Substitutions in a minibinder directed at a minor tail protein

The binder covers a broad surface of the minor tail protein, comprising the edge of its C-terminal strand, the largely hydrophobic side chains beside that edge, and one face of its N-terminal helix. All structures and changes in binding described here are computed predictions, and none is a measurement.

Target sequence: MTIAVNATKEALAAAYAGQATHASLHTGNPGTTGANEVSGGGYARKPLTWTPGASDGATAAAQVEFDVPAGTYTHVGLWSALTGGVFVDLYDIPTDIVMSVAGKIRVTPTYTQS

Starting binder, 82 residues: MESRLIPVKAPDGEVLARIYMSPGDASIEYEEDGRTYRRRARTLRALLAKFPSRRRVRMRIRIIAEVNGEERVYEIEIEVED

In silico complex, binder last:
């Protein structure tokens, strides 16, 4: 029982990481399709490299760094591909990030299935 | 490079379930005691909080924004519990 439960948590975390292969930034609610993704200013989605964590069901992605134009950033998105792909999940930034000039945003996701 | 079907595999390679993804719709299909079960949710994280039963999913995202040479730290933490 305990061994099967741990294997399931690890498998579910790996399935999430395998689908959420790229991160994005958004200037408005992405909805279900990944709307309002940043464009221009050297911006591109960043590939995520997920590594299983110390505890079962945990996985953490290495930090990624976006070049962004001036603007207000409201959400982080996750995608299955660098371009196109399936929009996997959206994450609301509790306080909008206001970039008064072009700059850098660094993102480090950690996912736990428990 | 789209993915619509994702197997959930045990360490020994056994497929425990299959996840099907499309925009705004995630489903998982699995067998238990010879019966096929399906569950659905609007997002992958919400789906995985239901399988196999009453689970908890947490996503934490640490964000560092550099503006005019100054760094500001933001954090997203979402927890889904069935």
């Amino acid at each position: 029982m305990t061994i099967a439960v741990n294997a399931t948590k690890e498998a579910l975390a790996a399935a999430y990481a395998g689908q959420a292969t790229h991160a994005s930034l958004h200037t408005g609610n992405p909805g279900t399709t990944g709307a309002n993704e940043v464009s221009g200013g050297g911006y591109a989605r960043k590939p995520l490299t997920w590594t299983p964590g110390a505890s079962d069901g945990a996985t953490a992605a290495a930090q990624v760094e976006f070049d962004v134009p001036a603007g207000t950033y409201t959400h982080v998105g996750l995608w299955s591909a660098l371009t196109g792909g399936v929009f996997v999940d959206l994450y609301d930034i509790p306080t909008d990030i206001v970039m008064s000039v072009a700059g850098k945003i660094r993102v480090t996701p950690t996912y736990t299935q428990s | 490079m789209e993915s619509r079907l994702i197997p959930v595999k045990a360490p020994d390679g056994e497929v425990l379930a299959r996840i099907y993804m499309s925009p705004g719709d995630a489903s998982i299909e699995y067998e238990e005691d010879g019966r096929t079960y399906r569950r659905r949710a609007r997002t992958l994280r919400a789906l995985l909080a239901k399988f196999p039963s009453r689970r908890r999913v947490r996503m934490r995202i640490r964000i560092i924004a550099e503006v005019n040479g100054e760094e500001r730290v933001y954090e997203i933490e979402i927890e889904v519990e069935d």

In the starting model, the binder's fifth strand pairs with the target backbone from Lys104 to Ser114. Binder Met59, Ile61, Ile63 and Ile76 pack alongside this seam, while the binder's helix meets target Tyr16, Val88 and Asp89. Each mutant is made from and compared with the parent sequence, the best design at that point. Substitutions are always in the binder.

The mutant combining leucine 48 to valine, isoleucine 61 to tyrosine and isoleucine 64 to glutamine is predicted to bind far more loosely. In the parent, Leu48 rests on target Leu12 and Tyr16, Ile61 lies against target Val76, Tyr91 and Pro109, and Ile64 pairs with the backbone of target Arg106. The mutant cannot be placed reliably, and no single substitution can be blamed.

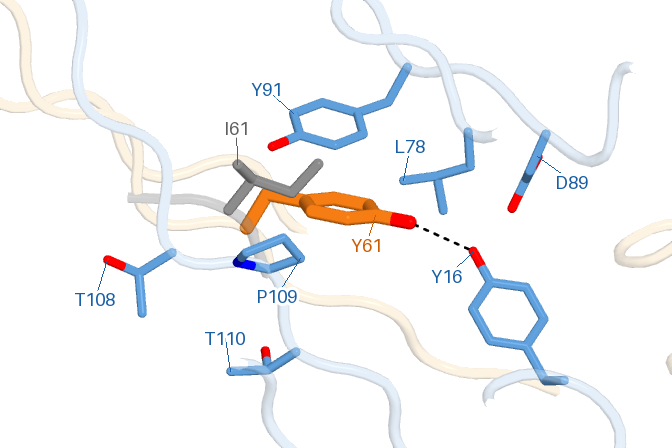
Isoleucine 61 to tyrosine near target Tyr91 and Pro109, with the old side chain gray, the new one orange and target residues blue. Here and below, any dashes link polar atoms that lie close in one sampled model; some don't hold up in repeat predictions, and the text doesn't count them.

Isoleucine 63 to glutamine is expected to lower affinity sharply. The isoleucine sits among target Ile93, Ile97 and Val107, and glutamine yields no dependable complex. A polar amide probably cannot recover the cost of shedding water in this hydrophobic patch.

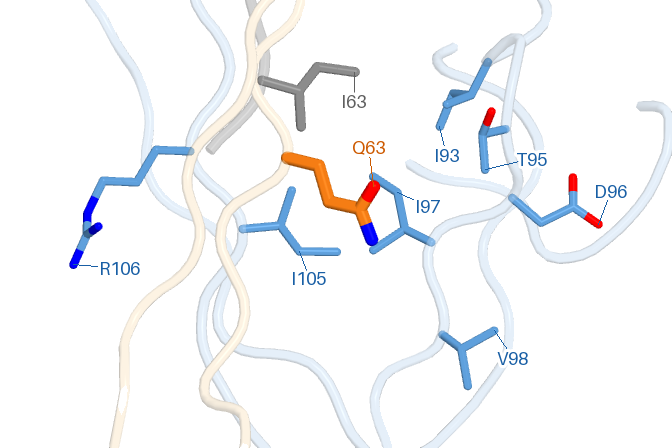
Isoleucine 63 to glutamine, overlaid on the parent pose near target Ile93 and Ile97.

Taken on its own, isoleucine 61 to tryptophan appears neutral for predicted binding. The indole keeps the old partners and also reaches target Ala23, Leu78 and Val107. Binder Met59, Ile63 and Ile76 lose some packing, which may offset the gain, and isoleucine is retained.

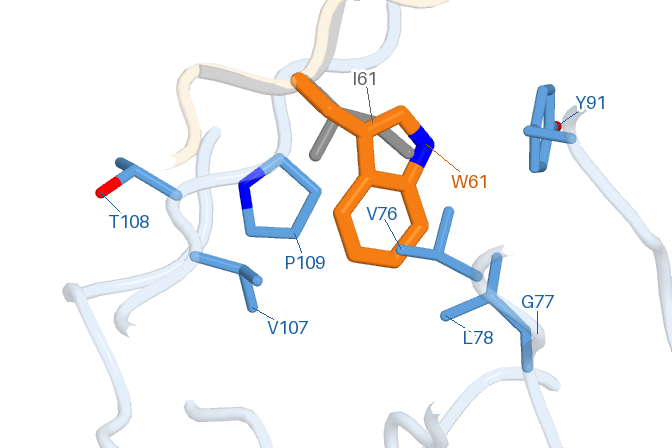
Isoleucine 61 to tryptophan among target Val76, Leu78 and Tyr91.

The mutant with arginine 45 to lysine, glutamate 66 to tyrosine and valine 67 to glutamate is predicted to bind better. In the helix, Lys45 preserves the salt bridge to target Asp89. On the fifth strand, Tyr66 trades a salt bridge with target Arg106 for packing against Lys104. Where valine touched only target Met99, Glu67 also hydrogen bonds to the Ser100 and Val101 loop. Their separate effects are unresolved here, and all three enter the parent sequence.

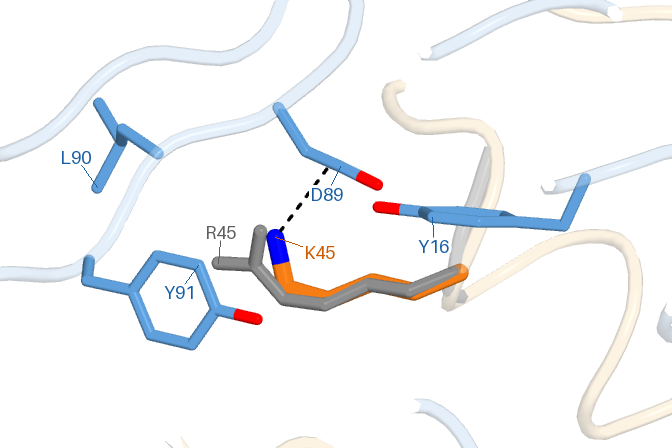
Arginine 45 to lysine beside target Asp89 and Tyr91.

With isoleucine 63 to tryptophan, modelled binding is much looser. The isoleucine fits against target Ile93 and Val107, whereas the mutant has no trustworthy placement. Together with the glutamine result, this suggests that the site requires both hydrophobicity and modest size.

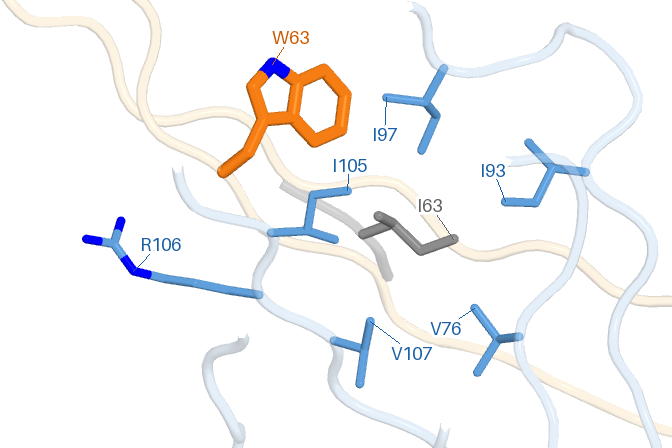
Isoleucine 63 to tryptophan, overlaid on the parent pose near target Ile93 and Val107.

Valine 57 to phenylalanine with isoleucine 61 to methionine is expected to lower affinity. Phe57 extends beyond target Tyr111 to Tyr16 and Tyr91, and Met61 keeps the partners of isoleucine. Binder Leu16 and Met21, however, lose target Asn6 and Gln19, respectively, so the altered strand may disturb the fit elsewhere.

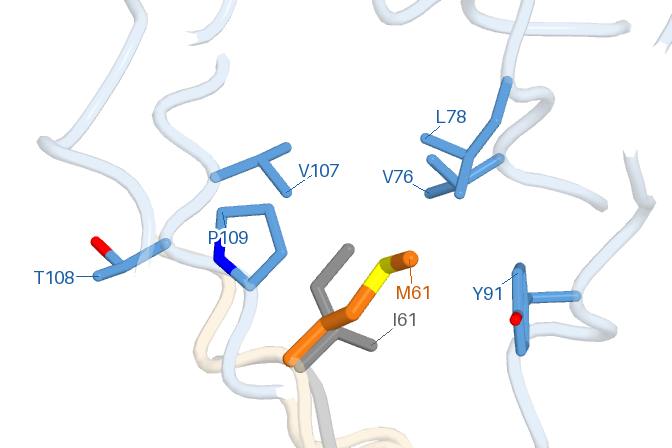
Isoleucine 61 to methionine among target Val76, Tyr91 and Pro109.

By itself, arginine 60 to threonine appears to favor binding in the model. Backbone pairing with target Thr110 persists, joined by a side-chain hydrogen bond to that residue and a backbone hydrogen bond to target Tyr91. These bonds and threonine's preference for strands plausibly steady the seam. The substitution is carried forward.

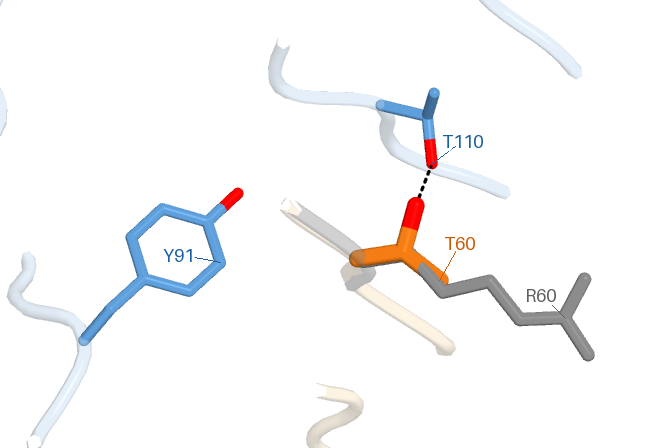
Arginine 60 to threonine beside target Tyr91 and Thr110.

The lysine 45 to serine mutant is computed to bind worse. Serine hydrogen bonds to target Asp89 but cannot replace the salt bridge. Charge pairing probably matters here, although contacts also shift elsewhere.

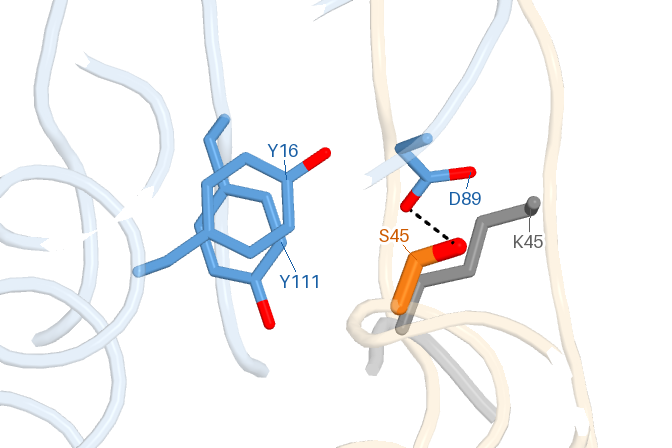
Lysine 45 to serine near target Tyr16 and Asp89.

Tyrosine 30 to phenylalanine with valine 57 to tyrosine gives far looser predicted binding. The parent residues touch target Ile3 and Tyr111, respectively, and no reliable complex emerges for the mutant. Both mutants with an aromatic residue at position 57 fare poorly, which hints at crowding, but neither isolates that change.

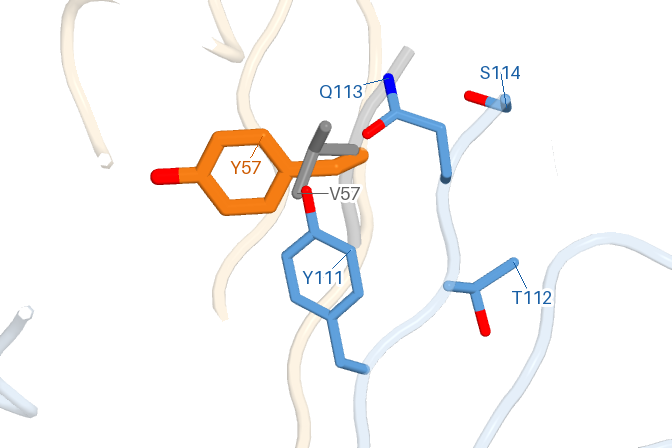
Valine 57 to tyrosine near target Tyr111 and Gln113.

Arginine 55 to tyrosine with arginine 72 to glutamate is expected to reduce affinity greatly. Loop residue Arg55 hydrogen bonds to the backbone of target Ala7 and leans on Leu12, whereas tyrosine meets target Ile3 instead. On the sixth strand, Glu72 loses arginine's bond to the backbone of target Val98. Losing anchors at both ends of the seam may explain the decline.

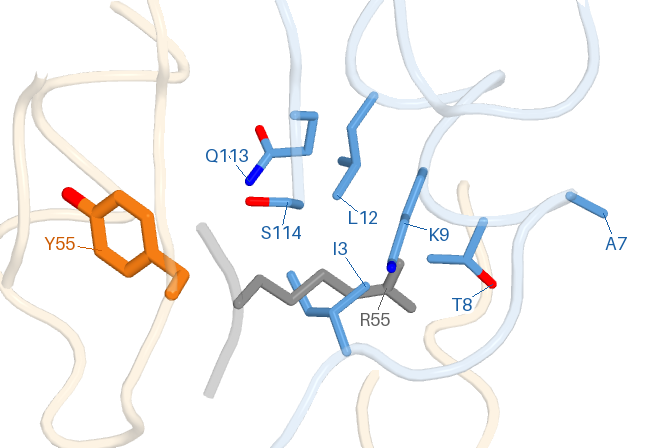
Arginine 55 to tyrosine near target Ile3, Ala7 and Leu12.

Taken together, arginine 4 to tyrosine and tyrosine 30 to phenylalanine appear to disfavor modelled binding. On the first strand, Tyr4 exchanges hydrogen bonds with target Gln19 and Ser80 for packing against Val86, while Phe30 loses touch with target Ile3. Either loss could be responsible.

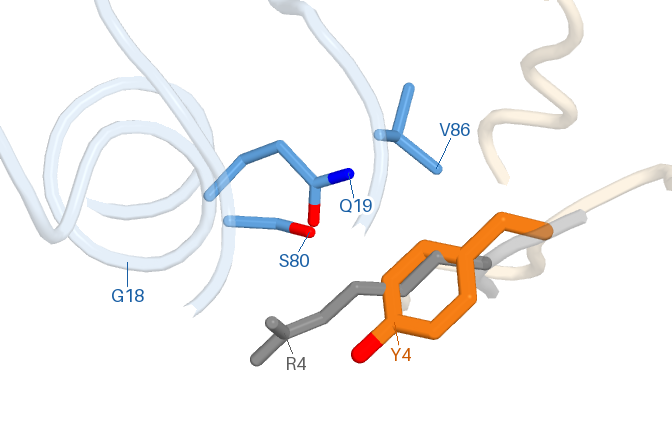
Arginine 4 to tyrosine near target Gln19, Ser80 and Val86.

The mutant with glutamate 67 to valine and arginine 72 to glutamine is predicted to bind worse. Valine only grazes the target loop and gives up the hydrogen bonds to its Ser100 and Val101, and glutamine no longer reaches target Val98. This is consistent with a loop that is best held by polar side chains of sufficient reach.

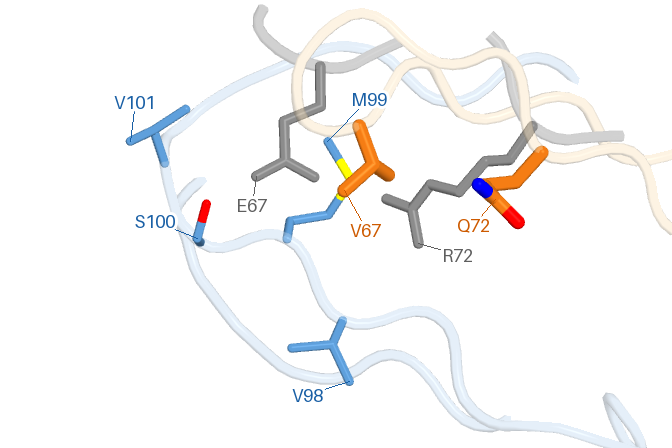
Glutamate 67 to valine and arginine 72 to glutamine along target Val98 to Val101.

With glycine 24 to asparagine and alanine 49 to glutamate, computed binding is far looser. Gly24, in a loop, and Ala49, in the helix, merely brush target Thr32 and Gln113, respectively, and the mutant's placement is uncertain. Such light contacts do not explain the loss, though larger side chains may lack room.

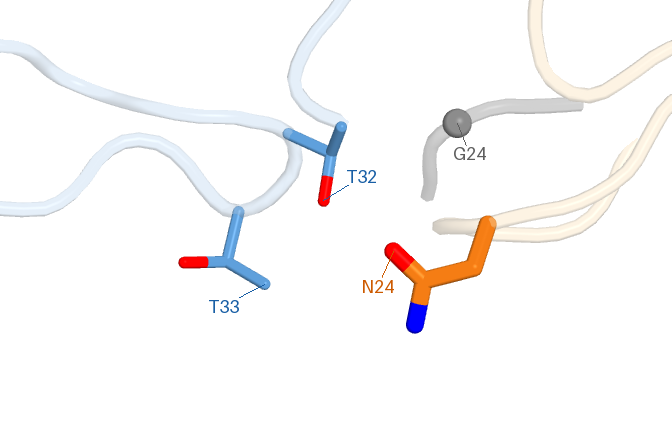
Glycine 24 to asparagine, overlaid on the parent pose near target Thr32 and Thr33.

Arginine 55 to lysine is expected to lower affinity. Lysine keeps the charge but leaves target Ala7 and Leu12, only skimming Ser114. Since tyrosine also loses these contacts, the reach and hydrogen bonding of arginine seem to matter more than charge alone.

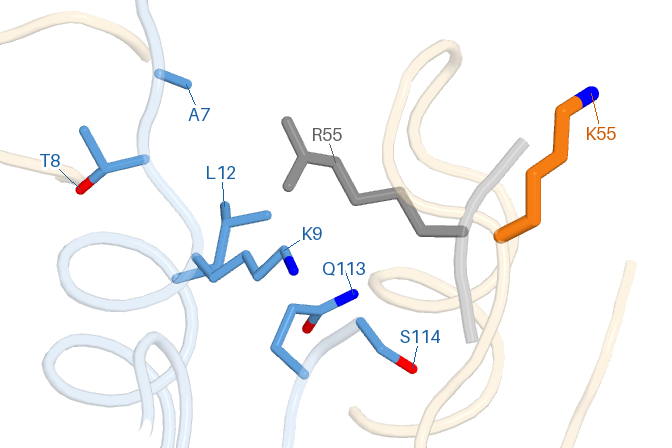
Arginine 55 to lysine near target Ala7, Leu12 and Ser114.

As a pair, lysine 45 to asparagine and alanine 65 to isoleucine appear to disfavor predicted binding strongly. Asparagine cannot form the salt bridge to target Asp89, and isoleucine may crowd target Ile97, Met99 and Ile105, which alanine lightly touches. Without a credible complex, both explanations remain tentative.

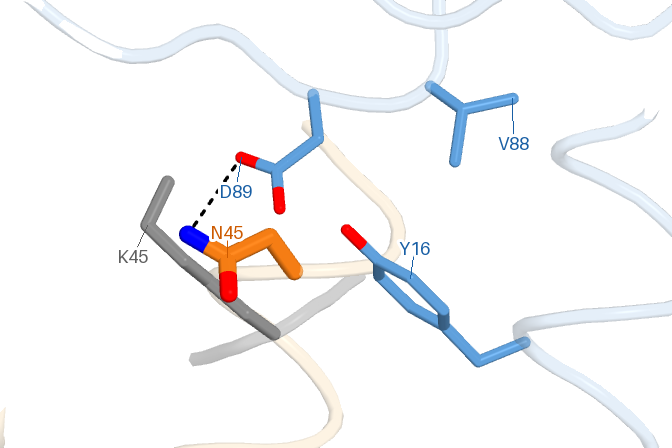
Lysine 45 to asparagine near target Val88 and Asp89.

The mutant with proline 23 to serine and isoleucine 28 to methionine is modelled to bind better. Proline only grazes target Thr32 and Thr33, whereas serine lies against target Phe87 and hydrogen bonds to its backbone. Binder Glu2 also engages target Gly85 and Val86. Position 28, on the third strand, makes no persistent target contact with either residue, but an indirect contribution is possible. Both substitutions join the parent sequence.

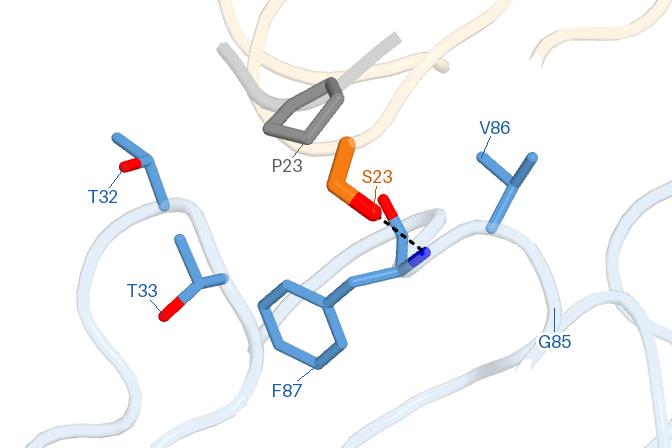
Proline 23 to serine near target Thr32, Thr33 and Phe87.

With isoleucine 76 to glycine, the binder is predicted to hold the target much more loosely. This sixth-strand isoleucine covers target Val76, Tyr91, Asp92 and Ile93, while glycine offers only a backbone hydrogen bond to Tyr91. Removing the side chain probably leaves a cavity and may weaken the strand.

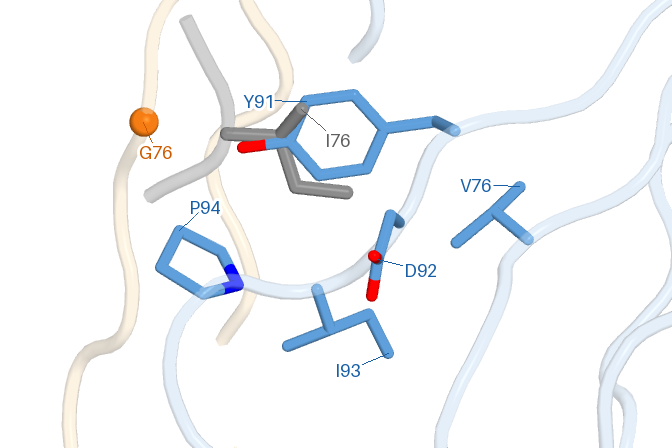
Isoleucine 76 to glycine beside target Val76, Tyr91 and Ile93.

Glutamate 2 to isoleucine is expected to leave affinity essentially intact. Isoleucine keeps contact with target Val86 but loses the hydrogen bond to the Gly85 backbone, suggesting that this peripheral bond is dispensable. The parent sequence keeps glutamate.

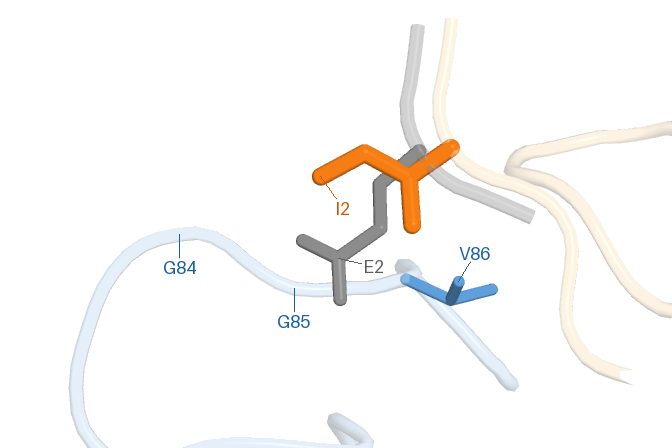
Glutamate 2 to isoleucine beside target Gly85 and Val86.

In combination, serine 22 to tryptophan, serine 23 to phenylalanine and serine 53 to glycine appear to disfavor computed binding. Neither ring packs firmly, position 23 loses its hydrogen bond to target Phe87, and Gly53 gives up a faint contact with target Ser114. Binder Glu2 also disengages. The lost Phe87 bond is a plausible cause, but it is not isolated.

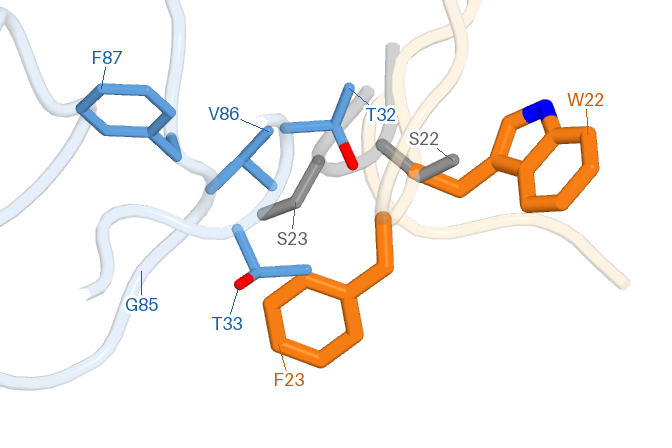
Serine 22 to tryptophan and serine 23 to phenylalanine near target Thr33, Val86 and Phe87.

The best design overall carries Ser23, Met28, Lys45, Thr60, Tyr66 and Glu67, and is predicted to bind far better than the starting binder.

Final sequence: MESRLIPVKAPDGEVLARIYMSSGDASMEYEEDGRTYRRRARTLKALLAKFPSRRRVRMTIRIIAYENGEERVYEIEIEVED

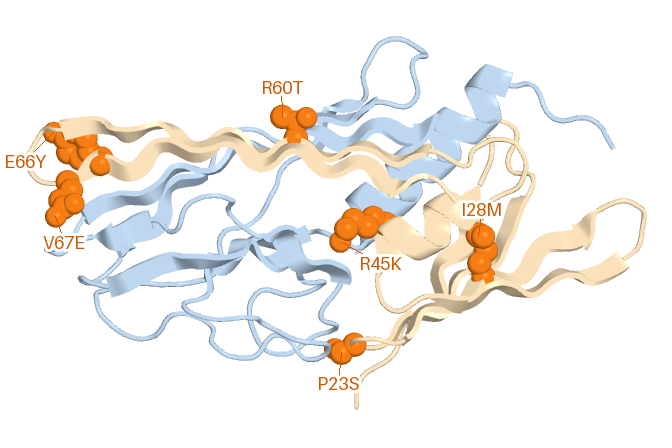
The final complex, with the target pale blue, the binder pale orange and side chains that differ from the start as orange spheres.

For this target, the predictions favor a binder strand paired along target Lys104 to Ser114, with threonine at binder position 60 and well-fitted hydrophobic side chains alongside. Binder positions 63 and 76 are best served by isoleucine among the residues tried, while position 61 accepts tryptophan without benefit. Around this core, the models favor a positive charge at position 45 facing target Asp89, and arginine at 55. Combined substitutions lend less direct support to hydrogen bonding from binder Arg4, Ser23, Glu67 and Arg72. The predictions argue against a polar or oversized residue at 63, removal of the side chain at 76 and loss of the charge at 45, and, more tentatively, against aromatic residues at 57 or added bulk at 24, 49 and 65.